Interviewer: The target is the bacterial ferric uptake regulation protein, which controls genes involved in iron uptake. The site is a mostly helical surface where tyrosines lie among charged side chains, and the starting design is a 92-residue minibinder.

Target sequence: MAKVKDLFRDYLAKHGLKVTRQREIILEGFMSSPSHLSAEELYLRLRKDHPNIGYATVYRTMKLLADSGIASERHFGDRQTRYEPNTSEDHHYHLICNSCGRIIEFEDAKIETLLQQTAADHQFTLSHQRLELYGLCPSCQGG

Starting binder sequence: GPLSPEEEEELQRRAAALLAILDKADPKSEKKRDRIIDREAARREEQGETPAEALVEVVREQFPPELRQGIASLSEEERELLRKLFGDELFQ

Predicted complex (target, then binder):
Amino acid sequence: MAKVKDLFRDYLAKHGLKVTRQREIILEGFMSSPSHLSAEELYLRLRKDHPNIGYATVYRTMKLLADSGIASERHFGDRQTRYEPNTSEDHHYHLICNSCGRIIEFEDAKIETLLQQTAADHQFTLSHQRLELYGLCPSCQGG
Amino acid sequence: GPLSPEEEEELQRRAAALLAILDKADPKSEKKRDRIIDREAARREEQGETPAEALVEVVREQFPPELRQGIASLSEEERELLRKLFGDELFQ
């Protein structure tokens, strides 16, 4: 949490934006929530403890988090943009069914090692990574 | 009278879409618009409006020129939302 807060503060400063208490509340709520939240879902969660938070503020902060690389925007077969954390040592990858939209989250240490090795082979220092695999789930293969 | 829970939820969805429309219609003034929206919506909420009502009314009052200027760049679905929220005045 402290490292992510520093990343967000650095991003805000570089772009001439203020670090506000409400933006920090939104970041904390986002990072502590289940993955794949829409801005509306996060707003409704935050209003329970922070009734003065407005929807526009939540919406804008989520866009800032996505632009900074702290969050990733996802479309998992519904109409609203959903967000998940894009930082941490625990990288979550997705299998996505093209037919029904089923999403299987997974982690794999072998995949992680190969991605890091590939970056090192090309002399890259990775800041973050995303892996999405699209295909048909077992139910839709039979269909 | 006050909105039902279902009506309020729909208004919240429309208010969110409205922010995205405004970003598309007037991308250069985002910081200034956000500051105005935050300030004026807070005043309206203090007077008893719901957050979604406040947002919609602030956009109606403060940003018609920006919305009009960007109408040509909007999809038909986005334009229909503006008609539902603000009537035909934006399109004249």
């Amino acid at each position: 949490m402290a490292k992510v807060k520093d990343l967000f503060r650095d991003y805000l400063a570089k772009h001439g934006l203020k670090v506000t208490r409400q933006r920090e509340i939104i970041l904390e709520g986002f990072m502590s929530s289940p993955s794949h939240l829409s801005a509306e879902e996060l707003y409704l969660r935050l209003r329970k403890d922070h009734p003065n938070i407005g929807y526009a503020t939540v919406y804008r902060t989520m866009k800032l988090l996505a632009d900074s690389g702290i969050a990733s925007e996802r479309h998992f077969g519904d109409r609203q943009t959903r967000y998940e954390p894009n930082t941490s040592e625990d990288h979550h990858y997705h299998l996505i069914c093209n037919s029904c939209g089923r999403i299987i989250e997974f982690e794999d240490a072998k995949i992680e090692t190969l991605l890091q090795q590939t970056a090192a082979d090309h002399q890259f220092t990775l800041s973050h990574q995303r892996l999405e695999l699209y295909g048909l789930c077992p139910s839709c293969q039979g269909g | 009278g006050p909105l039902s829970p279902e009506e309020e939820e729909e208004l919240q969805r429309r208010a969110a879409a409205l922010l995205a429309i405004l970003d598309k219609a007037d991308p250069k003034s985002e910081k200034k618009r956000d500051r105005i929206i935050d300030r004026e919506a807070a005043r309206r909420e203090e007077q008893g409006e719901t957050p979604a009502e406040a947002l919609v009314e602030v956009v109606r009052e403060q940003f018609p020129p920006e919305l009009r200027q960007g109408i040509a760049s909007l999809s038909e679905e986005e334009r229909e939302l503006l008609r539902k929220l603000f009537g035909d005045e934006l399109f004249q």

How do the two meet?

Designer: All structures and binding outcomes here are computed predictions, not measurements. On binder helix 1, A16 rests against target Y55 and L19 against target Y59, while D23 hydrogen-bonds to that same Y59. Binder D23, E30 and D34 form salt bridges with target R60, which also has the binder's positive R33 nearby. On helix 2, D38 hydrogen-bonds to target T57, and on helix 3, P51 lies against target Y43.

Interviewer: Suppose the binder takes E9→Y and I37→K. What happens to binding?

Designer: Predicted binding decreases sharply. E9, on helix 1, has no steady partner, and I37, on helix 2, only grazes target A56. The variant cannot be placed reliably. A lysine might be unwelcome on a surface bearing target R60, but neither edit is isolated.

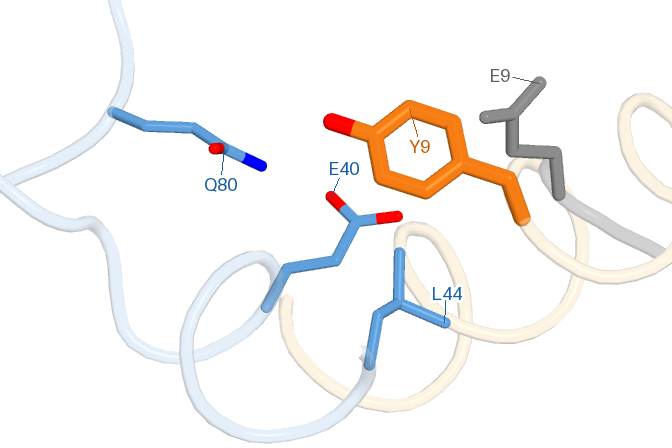
E9→Y is overlaid on the earlier pose, with the old side chain gray, the new one orange, and target E40, L44 and Q80 blue. These views use one predicted model apiece and draw its polar contacts as dashes; the text follows the consensus of the predictions, so the two can differ.

Interviewer: Are R13→M and D38→P likely to strengthen binding?

Designer: No, they probably weaken it, and the binding position becomes uncertain. R13, on helix 1, only brushes target E40 and Q80. Proline cannot reproduce D38's hydrogen bond to target T57 and tends to disrupt helices, making it the likelier culprit.

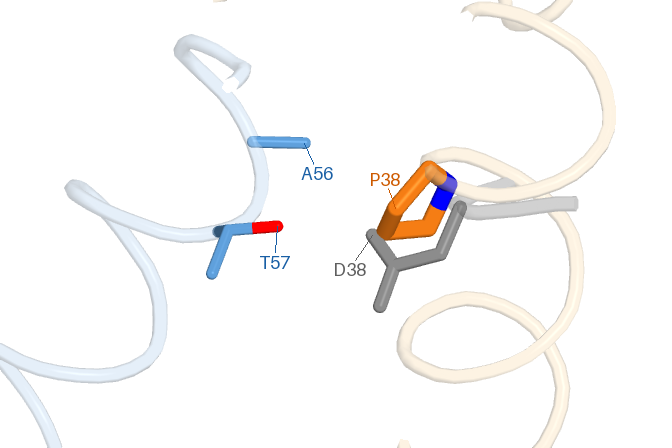
D38→P is overlaid on the earlier pose beside target A56 and T57.

Interviewer: Estimate whether L81→S improves, impairs or maintains binding.

Designer: It likely maintains it, and is not kept. Neither side chain at this helix 4 position steadily touches the target. The binder shifts, bringing D34 and D38 against target A56 and letting D38 hydrogen-bond to the backbone of target Y55, without evident benefit.

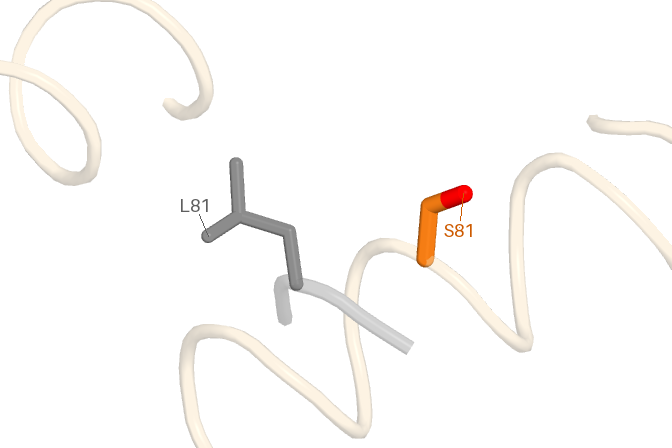
L81→S is shown in the new pose, with no target residue close enough to draw.

Interviewer: Is binding better after R35→M and P51→E, or not?

Designer: It is predicted to be worse, with no dependable pose. R35, on helix 2, has no lasting target contact, whereas P51 meets target Y43. A charged glutamate may be a poor substitute for proline's nonpolar ring there.

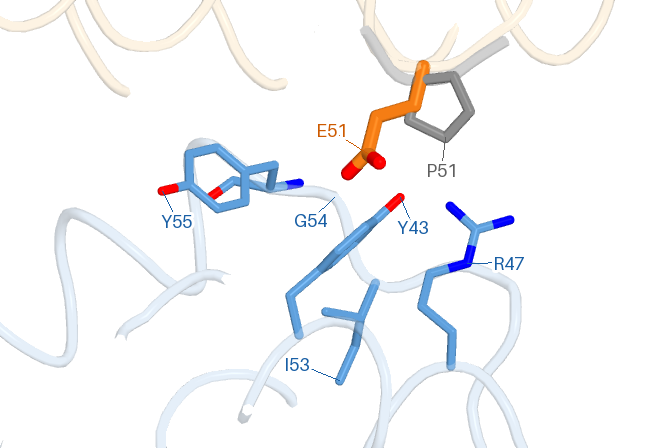
P51→E is overlaid on the earlier pose near target Y43, R47 and Y55.

Interviewer: Is binding diminished with P51→R alone?

Designer: Yes, predicted binding is diminished, and the placement is again unsure. This isolates position 51. With both charges faring poorly, I infer that target Y43 prefers a compact, nonpolar neighbor, though proline may also help start helix 3.

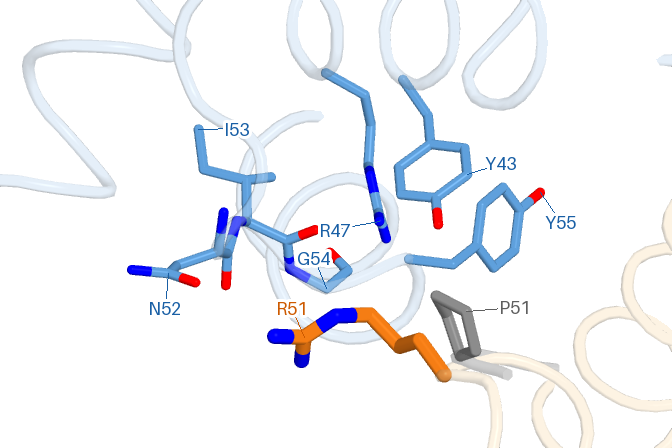
P51→R is overlaid on the earlier pose near target Y43, R47 and Y55.

Interviewer: Say we introduce R33→K, D34→I and E45→D. What happens?

Designer: Expected binding decreases greatly, and no clear arrangement emerges. All three sit on helix 2. Lysine keeps a positive charge at position 33, isoleucine cannot make D34's salt bridge to target R60, and aspartate shortens a side chain that only just reaches target R47. The lost bridge is a plausible cause, but unproven.

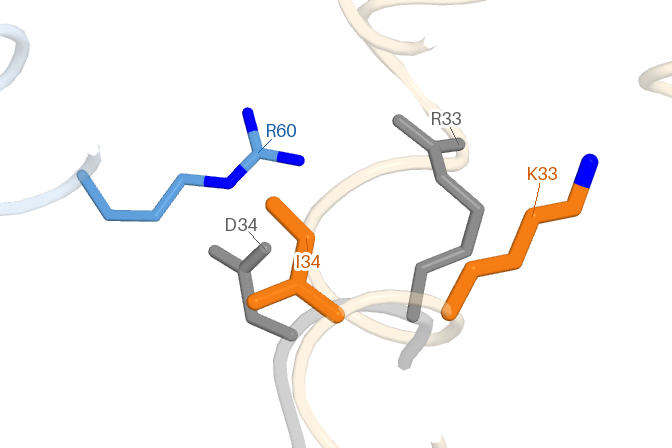
D34→I and R33→K are overlaid on the earlier pose beside target R60.

Interviewer: Are Q12→E, E30→Q and D38→Y likely to strengthen binding?

Designer: No, they probably weaken it. Without a trustworthy pose, I can only reason from the old contacts. Position 12, on helix 1, would bring an acid near target E40, position 30 gives up its charge pairing with target R60, and a bulky ring replaces the aspartate bonded to target T57.

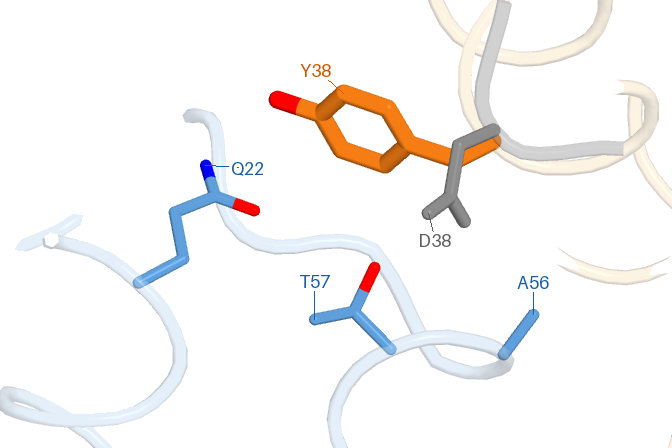
D38→Y is overlaid on the earlier pose near target Q22, A56 and T57.

Interviewer: What is your estimate for Q12→E, D23→L and R33→E?

Designer: They likely impair binding, and the pose is unresolved. Reversing R33's charge should ease repulsion from target R60, but leucine cannot make D23's polar bonds to target Y59 and R60. That loss, or an acid approaching target E40, may outweigh any relief.

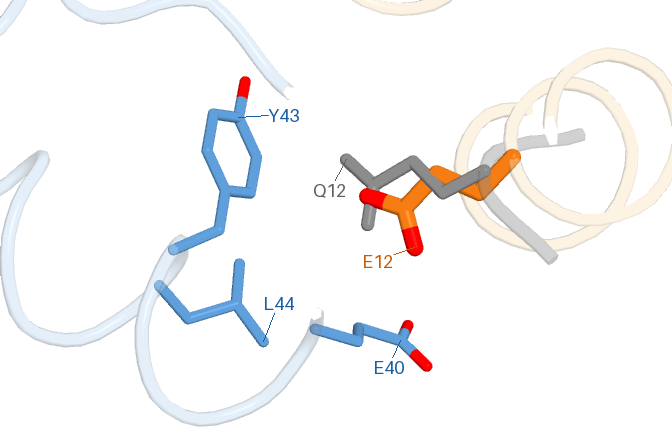
Q12→E is overlaid on the earlier pose near target E40, Y43 and L44.

Interviewer: Is binding better after E9→L, A16→V and L19→F?

Designer: No, it is modelled as worse, with no convincing placement. These edits put greasier or bulkier groups on helix 1. A16 and L19 already sit against target Y55 and Y59, so enlarging them might crowd the tyrosines, though E9→L could also contribute.

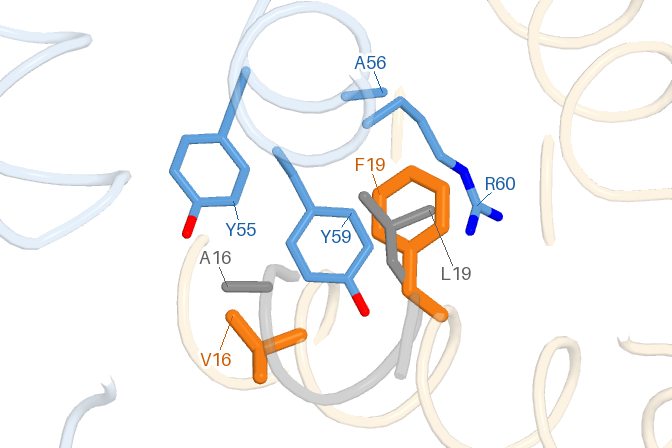
L19→F and A16→V are overlaid on the earlier pose near target Y55, A56, Y59 and R60.

Interviewer: Is binding diminished in the K31→R variant?

Designer: No, it is predicted to be about the same. On helix 2, K31 skims target H15. Arginine leans on that histidine, hydrogen-bonds to target Y11 and forms a salt bridge with target D67. The shifted binder also brings Q12 to target Y43 and D34 to target L17. These additions yield no clear gain, so the starting sequence remains the best design so far.

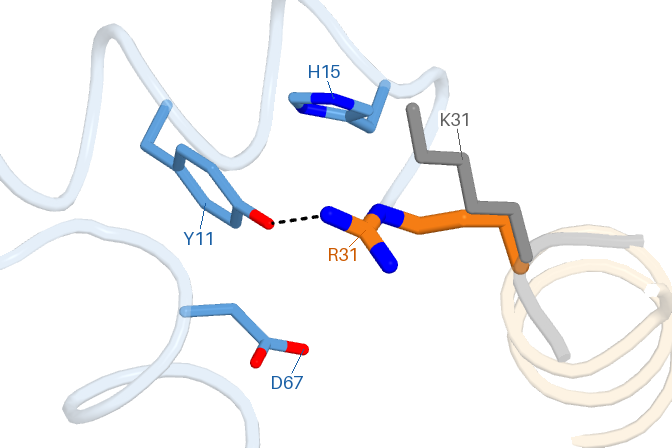
K31→R is shown in the new pose with target Y11, H15 and D67.

Interviewer: What happens if we introduce L19→Q and P51→D?

Designer: Computed binding decreases steeply, and the pose is doubtful. Both edits put polar groups where nonpolar side chains cover the target's tyrosines, Y59 and Y43 respectively. Poorer packing is a reasonable explanation, though each edit's share is unknown.

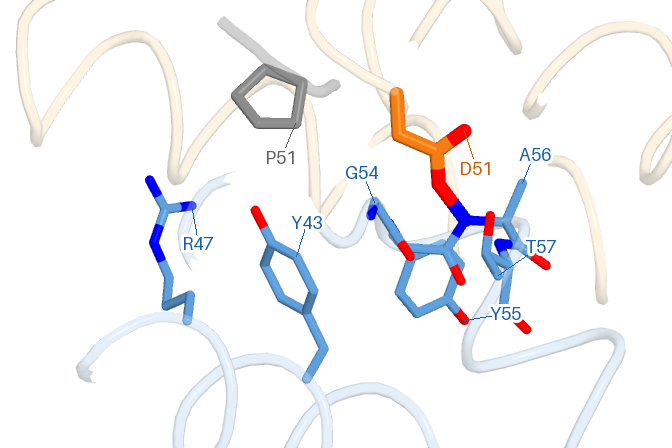
P51→D is shown near target Y43, R47 and Y55.

Interviewer: Are E8→R, E46→A and R79→K likely to strengthen binding?

Designer: Yes, likely, and all three carry forward. They lie on binder helices 1, 2 and 4, with no steady target contact before or after. The binder shifts so that D34 and D38 meet target A56, and D38 hydrogen-bonds to the backbone of target Y55. The neutral L81→S step gains the same contacts, so they do not explain this improvement by themselves.

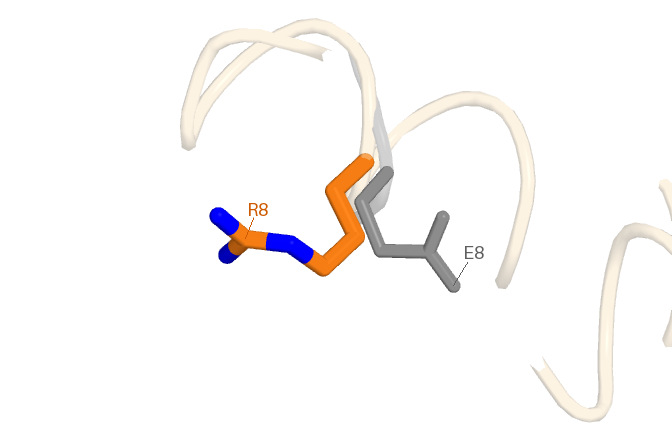
E8→R is shown in the new pose, with no target residue close enough to draw.

Interviewer: On that design, does E30→Q improve, impair or maintain binding?

Designer: It likely improves it, and joins the best design so far. Glutamine still lies against target R60 but loses the salt bridge. Perhaps binder D23 and D34 already supply enough negative charge, and a neutral neighbor reduces repulsion among the acids. This also suggests that E30→Q is not to blame in its earlier combination, although the background differs.

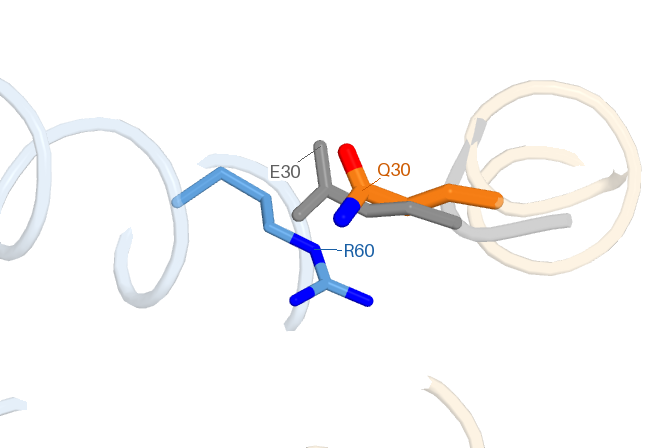
E30→Q is shown beside target R60.

Interviewer: Is binding better after Q12→S and R13→K, or not?

Designer: Better, by prediction, and both are kept. Q12 hydrogen-bonds to target E40 and Q80, while the smaller serine retains just the bond to E40. Where R13 merely brushes target D78 and Q80, lysine settles against both and hydrogen-bonds to the D78 backbone. Binder E9 also gains packing and hydrogen bonding with target Q80. Together, the edits may seat helix 1 better against this loop.

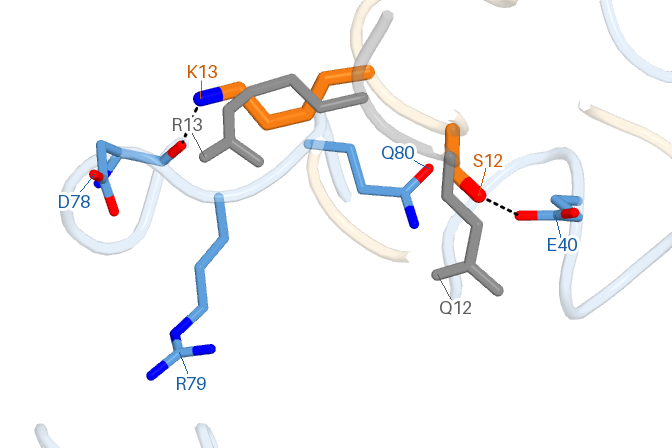
R13→K and Q12→S are shown with target E40, D78, R79 and Q80.

Interviewer: Is binding diminished with L11→A, S12→Q and K13→R?

Designer: Yes, it is expected to be diminished, so none is kept. Position 11, on helix 1, has no steady partner either way. Glutamine trades serine's hydrogen bond to target E40 for one to target Q80, and presses against both. Arginine keeps the bond to the target's D78 backbone but loses lysine's packing. Binder L19 also leaves target Y55, while A16 gains target Y59 and P51 gains target Y55. A poorer fit along helix 1 may be responsible.

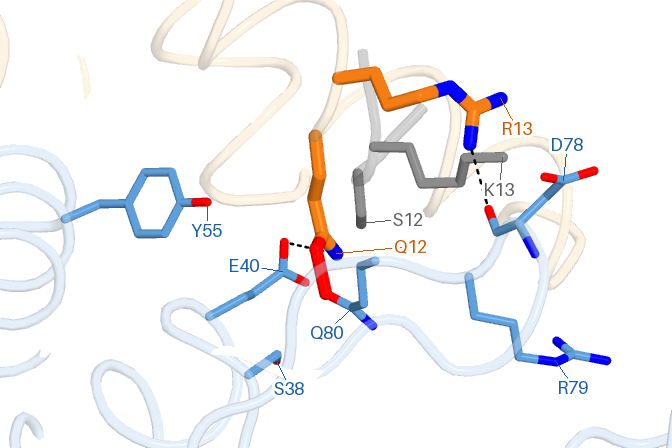
S12→Q and K13→R are shown near target E40, Y55, D78 and Q80.

Interviewer: And if we introduce S12→Q by itself?

Designer: Predicted binding decreases sharply against the best design so far, so serine stays. Glutamine packs against and hydrogen-bonds to both target E40 and Q80, where serine bonds only to E40. A short side chain may simply fit better, but the contacts explain neither the loss nor why it exceeds that of the previous step.

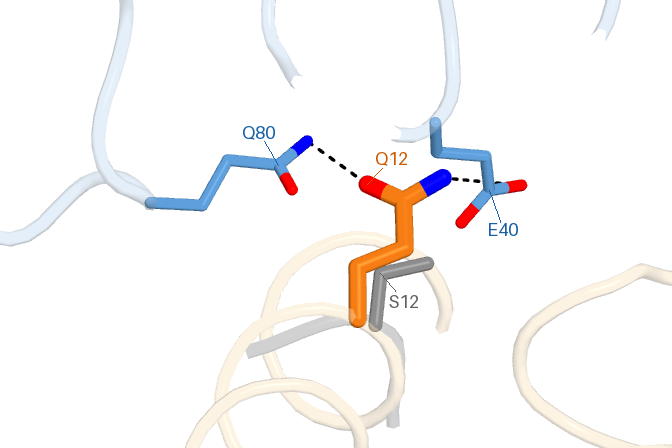
S12→Q is shown with target E40 and Q80.

Interviewer: Which design comes out best overall?

Designer: The one carrying E8→R, Q12→S, R13→K, E30→Q, E46→A and R79→K. It is predicted to bind far better than the start, with a confidently modelled interface.

Final binder sequence: GPLSPEEREELSKRAAALLAILDKADPKSQKKRDRIIDREAARREAQGETPAEALVEVVREQFPPELRQGIASLSEEEKELLRKLFGDELFQ

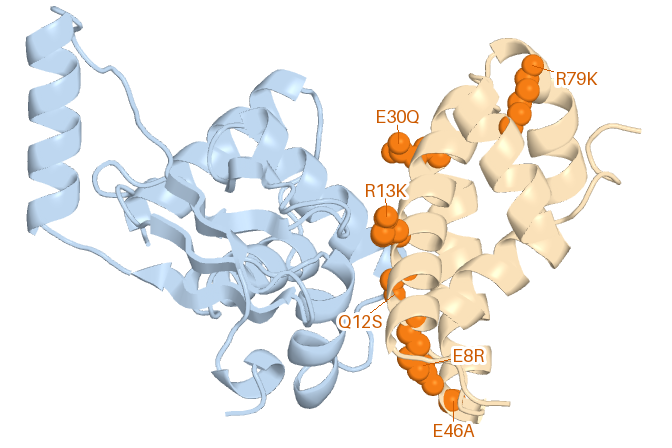
The final complex shows the target in pale blue and the binder in pale orange, with side chains that differ from the start as orange spheres.

Interviewer: So what does this target want from a binder?

Designer: The predictions favor a small polar serine at binder position 12, facing target E40, with E9 and K13 engaging the target loop at D78 and Q80. Around target R60, they favor acids at binder positions 23 and 34 and neutral glutamine at 30. Binder D38 hydrogen-bonds to the target backbone from Y55 to T57, and E45 links to target Y43 and R47. Nonpolar packing comes from binder L19 on target Y55 and Y59, binder L55 on target Y55, and binder P51 on target E40, Y43 and L44.

Single edits support binder S12, Q30 and P51 most directly, arguing against glutamine at 12, glutamate at 30 and arginine at 51. More tentatively, the combined edits argue against acids at 12 or 51, extra bulk at 16 and 19, a polar residue at 19, and removing the acids at 23, 34 or 38.